# A nanobody against a CENP-V/GFA domain

A methionine ends the target chain, and the starting nanobody touches it with both CDR1 and CDR3. The target is a CENP-V/GFA domain-containing protein from Chaetothyriales. All structures and binding effects described here are computed, not measured.

Target sequence: MPSGSCFCGNIKVEYTGDPAMTALCHCADCRKISGGLYSYNIVVPSSNFTVSDGTPKEISKTADSGKTIINGFCPECGTTLYRYGDSFGGKDGMRIIKAGILDDVGVINSNKPGVELFAPERVKWVASVDGAAQKEAM

Starting nanobody: EVQLVESGGGLVQAGGSLRLFCAASGFIVSDYIIAWLRQAPGKRREWVALINIDDKTFYADSVKDRFTISRDNAKNTVSLQMNSLKPEDTAIYFCARFSFDQAALWGQGTQVTVSS

The two are predicted to dock like this:
Amino acid sequence: MPSGSCFCGNIKVEYTGDPAMTALCHCADCRKISGGLYSYNIVVPSSNFTVSDGTPKEISKTADSGKTIINGFCPECGTTLYRYGDSFGGKDGMRIIKAGILDDVGVINSNKPGVELFAPERVKWVASVDGAAQKEAM
Amino acid sequence: EVQLVESGGGLVQAGGSLRLFCAASGFIVSDYIIAWLRQAPGKRREWVALINIDDKTFYADSVKDRFTISRDNAKNTVSLQMNSLKPEDTAIYFCARFSFDQAALWGQGTQVTVSS
Repeated sequence: MPSGSCFCGNIKVEYTGDPAMTALCHCADCRKISGGLYSYNIVVPSSNFTVSDGTPKEISKTADSGKTIINGFCPECGTTLYRYGDSFGGKDGMRIIKAGILDDVGVINSNKPGVELFAPERVKWVASVDGAAQKEAM
Repeated sequence: EVQLVESGGGLVQAGGSLRLFCAASGFIVSDYIIAWLRQAPGKRREWVALINIDDKTFYADSVKDRFTISRDNAKNTVSLQMNSLKPEDTAIYFCARFSFDQAALWGQGTQVTVSS
């Protein structure tokens, strides 16, 4: 059962089953949320995802389309752990794990991204992932 | 103008089969994650199956080996073949389009009723 934690260790998450999707996202919001050049995402059904310790804080953003995006983060250290929202079926739909938080790098190595989202926004000196589908958006 | 329409629901005896269809207009189904979810009376909506943009398919444990999701790009449809149906499969079945940056698009649902 893959598990992850925030930087300070106060919040822990787990998921079960195989991911429905693994992706890098190059959009500006993902750069801002991660503080890196992209986000690394593992998508699982909400029923396969658990906050096993601690209490994340959630912050929402509403886009012009009416889309609500919710990010769950640690209020003590600021680490973003997961996302959900209208685009993935809301609370009962999917969970998007910011999978760089996974504790076992072997899990990360075994889950090479299958797709890169917002590929035209990739920072120009960052190479694409070999074999990943290159998408303009989702 | 952008919509999903489910069809193919109905009444079937336990052990029987049904094929549901999800027809898309206003977008190309292969550009998105398309999922089937279901909602039984008094219960929360639960996921059933999905097909992602690289054609990989995934199933809830309760339907694995009995249900098959597939995509027909020429008809711009996604279908759900449901075999070995059980009374517990009785629900309204919805298809949905998921994406990272747009609100999910839902169909109106199609009723499946499995009699014992």

Numbering is sequential along each chain and follows no antibody scheme. The terminal methionine is target M138, near a hydrophobic pocket lined by target M21, F88, I96 and L117. Binder CDR3 lies along the target's D86–G89 loop, while CDR2 covers target D18–A20. Each step alters the incumbent, the best design so far, and is compared with it.

## The CDR3 phenylalanines

Step 1, F98→L/F100→Y, is expected to reduce affinity. In the incumbent, binder F98 lies against target S87, F88, G89 and M94, and F100 occupies the pocket and touches target M138. Leucine removes a flat ring, while tyrosine brings a hydroxyl to largely nonpolar surroundings. The variant cannot be placed reliably, so its contacts are unknown and neither change can be singled out.

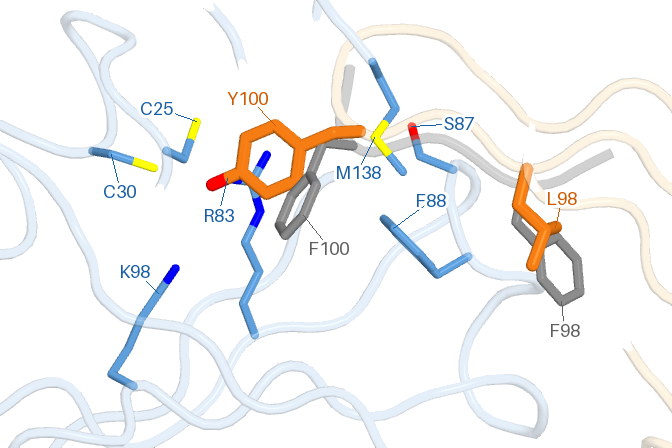
F98→L/F100→Y near target R83, S87, F88 and M138, with old side chains in gray, new ones in orange and target residues in blue. Throughout, dashed lines are the polar contacts of just the one model drawn; only those that persist from model to model count as bonds in the text.

Step 2, F98→A/F100→K, brings a large predicted loss, again without a trustworthy model of the complex. Alanine gives up most of the surface that meets the target loop, and lysine offers a charge where a ring lay among hydrophobic groups. Either could be costly. The starting design remains the incumbent.

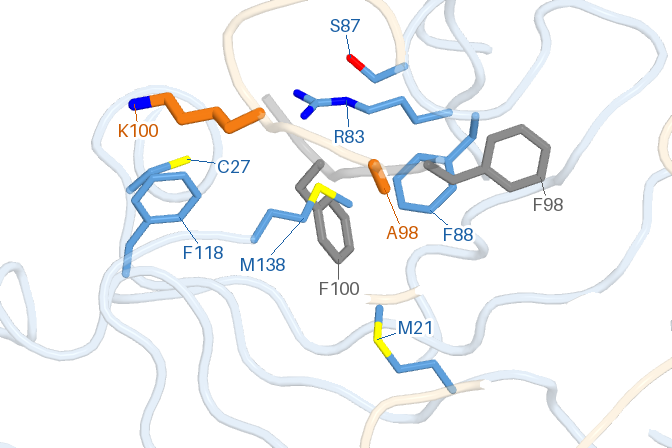
F98→A/F100→K beside target M21, S87, F88 and M138.

## The pocket and its surrounding loops

For step 3, Y32→F/D54→L, the predicted effect is positive. In CDR1, Y32 touches target M138, whereas F32 has no stable contact in this model. In CDR2, D54 has no steady partner, but L54 rests against target G114. Glycine leaves its backbone accessible to a nonpolar neighbor, so this contact may explain the gain, although the changes are not tested separately. Both are carried forward.

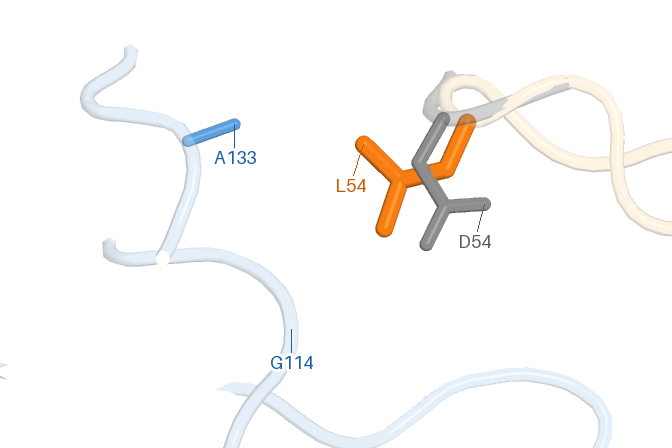
D54→L near target G114 and A133.

Step 4, F100→W, is expected to enhance affinity. The CDR3 phenylalanine meets target M21, F88, I96 and L117. Tryptophan keeps these partners and also reaches target N41, V43 and M138. Its backbone forms hydrogen bonds with target R83 and with the backbone of M138. The larger ring system probably fills the pocket more completely while seating the main chain for polar contacts. W100 joins the incumbent.

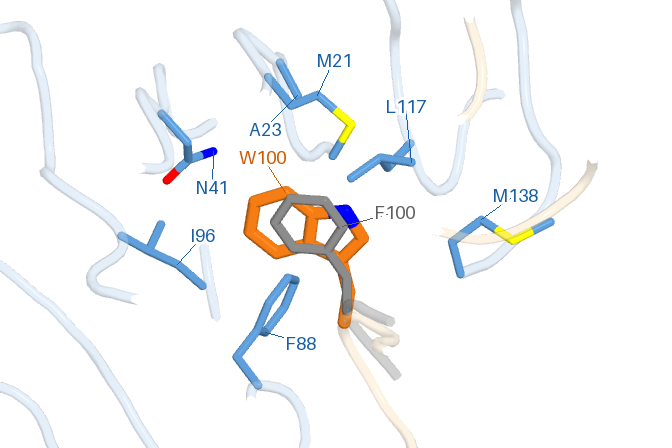
F100→W among target M21, N41, F88, I96, L117 and M138.

Step 5, A103→P, leaves predicted affinity about the same. This CDR3 alanine only grazes target K67, D86 and S87, and proline still brushes the latter pair. Proline restricts the backbone, but this peripheral position appears to accommodate it. The incumbent keeps alanine.

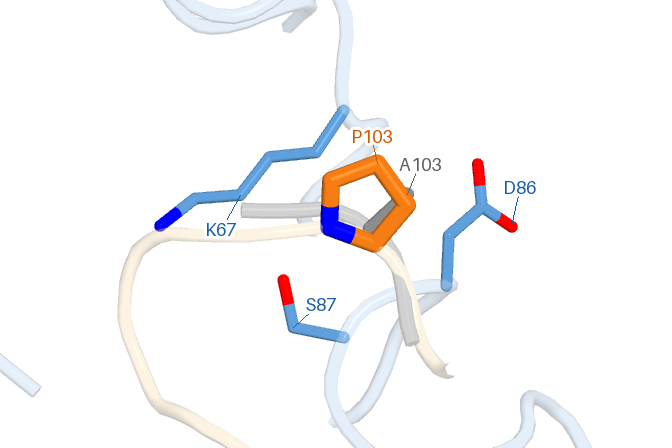
A103→P beside target K67, D86 and S87.

With step 6, S30→D, the predicted effect is neutral. Neither residue at this CDR1 position holds a contact with the target, so the added negative charge has no evident partner. Serine stays.

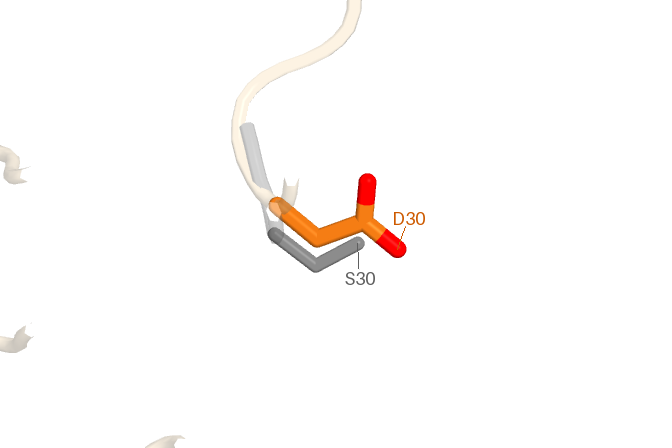
S30→D, with no target residue close enough to be drawn.

## CDR2 and the base of CDR3

Step 7, L50→F/A104→L, is expected to reduce affinity sharply. Binder L50 normally nestles against target A20 and M94. A104 touches target S87 and makes a main-chain hydrogen bond with the backbone of target D86. Both replacements add bulk at existing contacts, so crowding is plausible, but the variant's placement is too uncertain to locate a clash. Neither is kept.

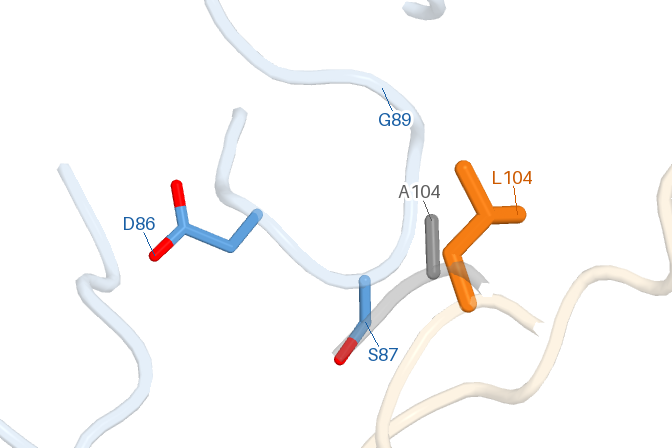
A104→L beside target D86, S87 and G89.

Step 8, F58→L, yields a predicted gain. The CDR2 phenylalanine spans target D18, P19 and A20. Leucine retains D18 and A20 but lets go of P19, whose backbone now accepts a hydrogen bond from binder K56. The smaller side chain may give the lysine room to approach, showing how a change can act through a neighbor. L58 enters the incumbent.

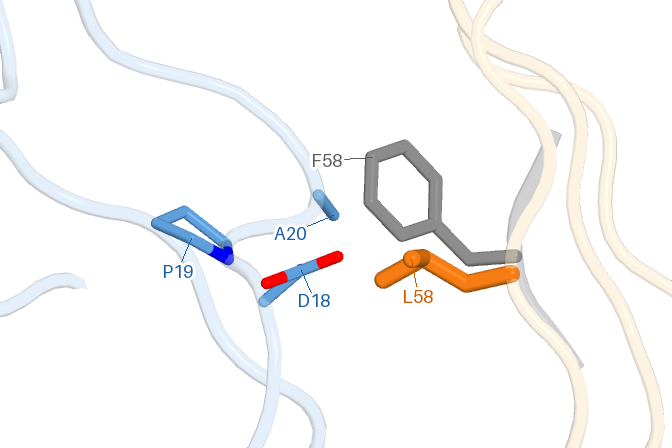
F58→L against target D18, P19 and A20.

The predicted effect of step 9, N52→I/A104→R, is strongly negative. In CDR2, N52 hydrogen-bonds to the backbone of target A20, which an isoleucine side chain cannot do. Arginine puts a long, charged group where alanine sits close to target D86 and S87. No dependable binding geometry emerges, and both changes are discarded. As in step 7, enlarging A104 accompanies a large predicted loss, but the second change could be responsible each time.

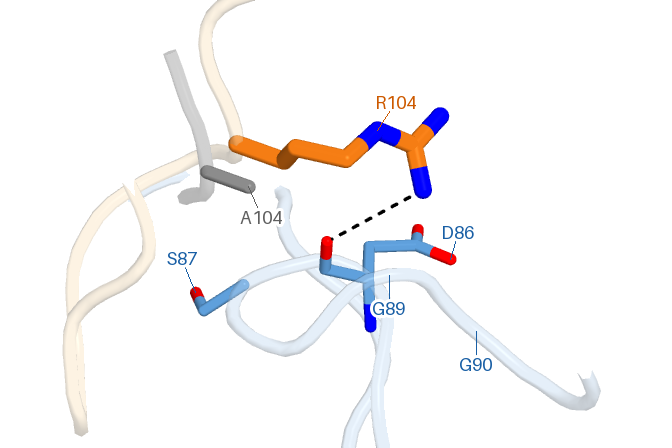
A104→R near target D86, S87, G89 and G90.

## Around the target's C terminus and the interface edges

Step 10, D101→P, produces a predicted loss. In CDR3, D101 touches target F118, and its backbone hydrogen-bonds to target K67 and to the backbone of M138. Proline replaces these contacts with a backbone hydrogen bond to target S87. Binder A103 now meets target K67, while W100 gains target F118 but loses M21, N41 and V43. With its constrained ring and no amide hydrogen, proline probably reshapes the loop and draws tryptophan partly out of the pocket. Aspartate stays.

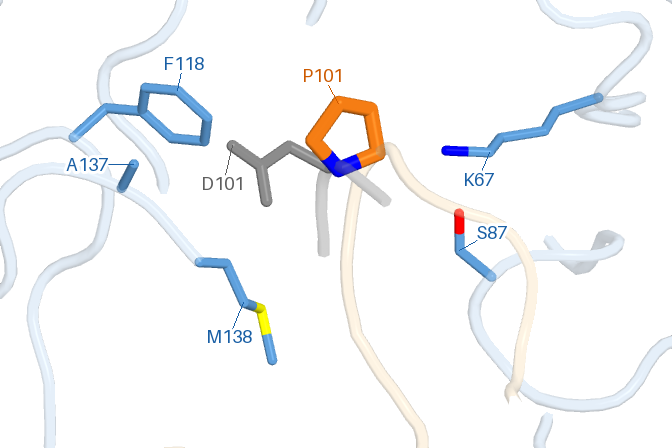
D101→P near target K67, S87, F118 and M138.

Step 11, D55→G, makes no appreciable difference to predicted affinity. This CDR2 position has no persistent target contact before or after, and trading its charge for flexibility seems to matter little. The incumbent stands.

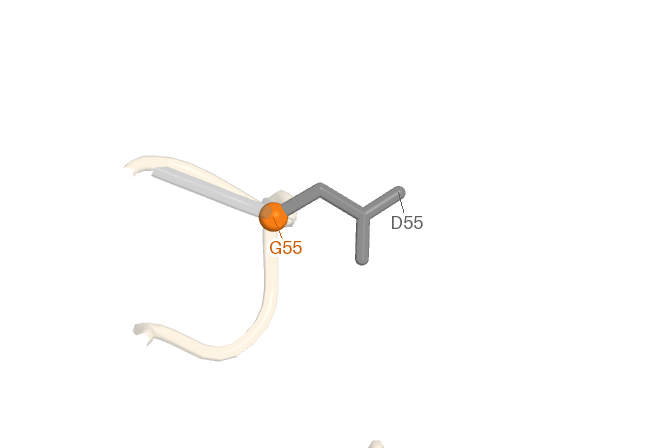
D55→G, with no target residue near enough to appear.

Step 12, Q102→S, is also neutral in the predictions. Both side chains only skim target K67 and S87 from CDR3. The backbone hydrogen bond from binder D101 to target K67 disappears, suggesting that it contributes little. Glutamine is retained.

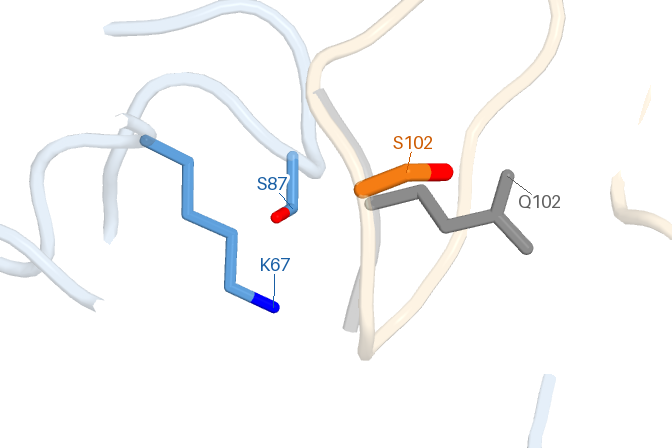
Q102→S beside target K67 and S87.

After step 13, D101→E, expected affinity is essentially unchanged. The longer acid keeps the contact with target F118 and the main-chain bond to M138, but loses the bond to K67. In the framework, binder R44 and R45 gain contacts with target K91 and D92, respectively, without a net benefit. Set beside proline, glutamate suggests that the M138 bond and an undisturbed W100 matter more than the K67 bond. The change is not adopted.

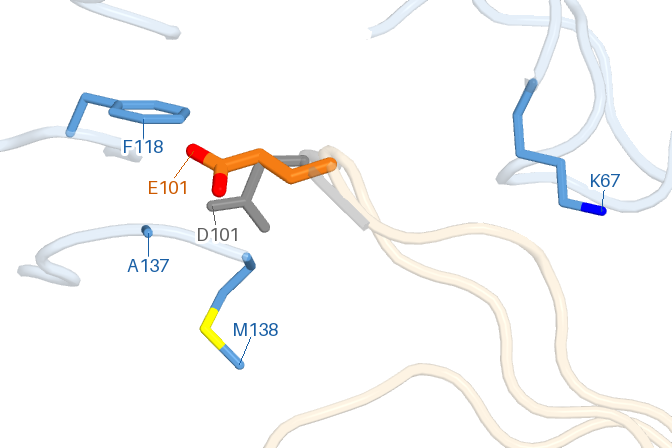
D101→E near target K67, F118, A137 and M138.

Step 14, F98→L, is expected to reduce affinity. In the incumbent, this CDR3 ring covers target F88, G89 and M94. Leucine keeps F88 and M94 but no longer reaches G89, so hydrophobicity alone seems insufficient: a broad, flat ring probably fits the loop better. This change could also account for the predicted loss in step 1, leaving the effect of tyrosine at position 100 unresolved. F98 remains.

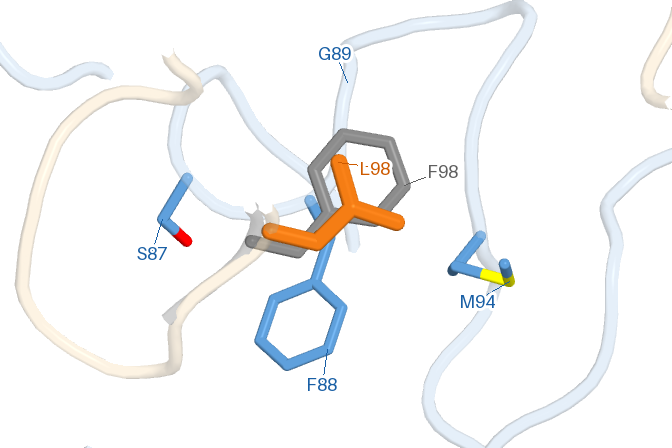
F98→L against target S87, F88, G89 and M94.

Step 15, Q102→R, has a negligible predicted effect. Like glutamine and serine, arginine makes only glancing contact with target K67 and S87. Even a positive charge near that lysine is tolerated, presumably because the side chain can turn toward solvent. The incumbent is unchanged.

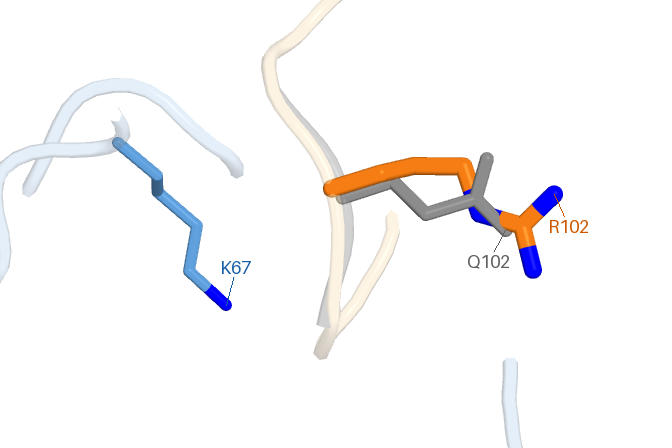
Q102→R near target K67.

Step 16, I53→M/D101→S, leaves expected affinity roughly level. In CDR2, I53 touches target V115 and M138, and methionine exchanges V115 for target M21. S101 loses target F118 but preserves the backbone bonds to K67 and M138, adding a side-chain hydrogen bond to the M138 backbone. Position 101 apparently need not be acidic, although the paired changes could offset each other. Neither is carried forward.

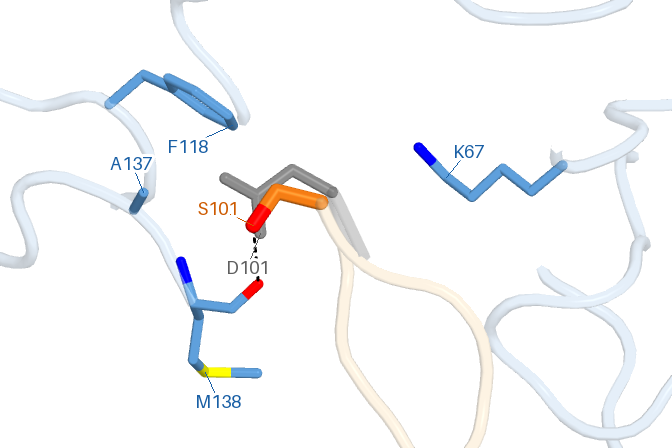
D101→S near target K67, F118, A137 and M138.

## The assembled interface

The best design overall is the incumbent from step 8, carrying Y32→F/D54→L/F58→L/F100→W. It shows a large predicted gain over the start, and its interface is modelled with confidence. In this complex, binder F32 does rest against target M138.

Final nanobody: EVQLVESGGGLVQAGGSLRLFCAASGFIVSDFIIAWLRQAPGKRREWVALINILDKTLYADSVKDRFTISRDNAKNTVSLQMNSLKPEDTAIYFCARFSWDQAALWGQGTQVTVSS

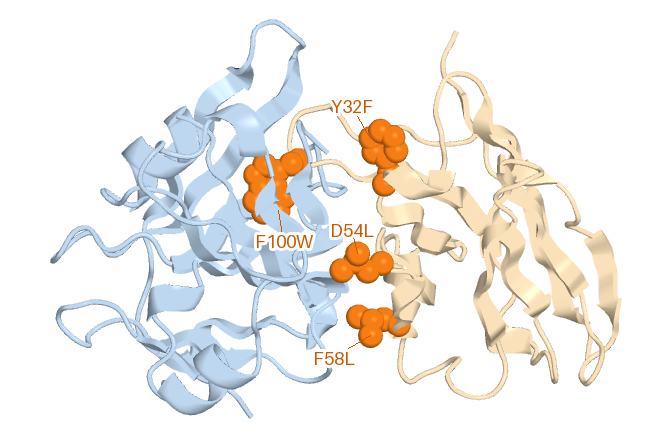
The whole final complex, with the target in pale blue, the binder in pale orange and side chains that differ from the start as orange spheres.

The predictions favor an aromatic core in CDR3: tryptophan at binder position 100 for the pocket around target M21, F88, I96 and L117, and phenylalanine at 98 for target F88, G89 and M94. Position 101 accepts aspartate, glutamate and apparently serine, all of which preserve the main-chain bond to target M138.

In CDR2, the models prefer leucine at 58, with binder K56 bonding to the backbone of target P19. Leucine at 54, against target G114, and phenylalanine at 32 in CDR1 are supported as a pair. Binder positions 30, 55, 102 and 103 tolerate the substitutions tried, with no predicted benefit.

The predictions argue against proline at 101 and against shrinking F98. On the less specific evidence of paired changes, they also favor avoiding a charge at 100 and keeping leucine at 50, a hydrogen-bonding asparagine at 52 and a small alanine at 104.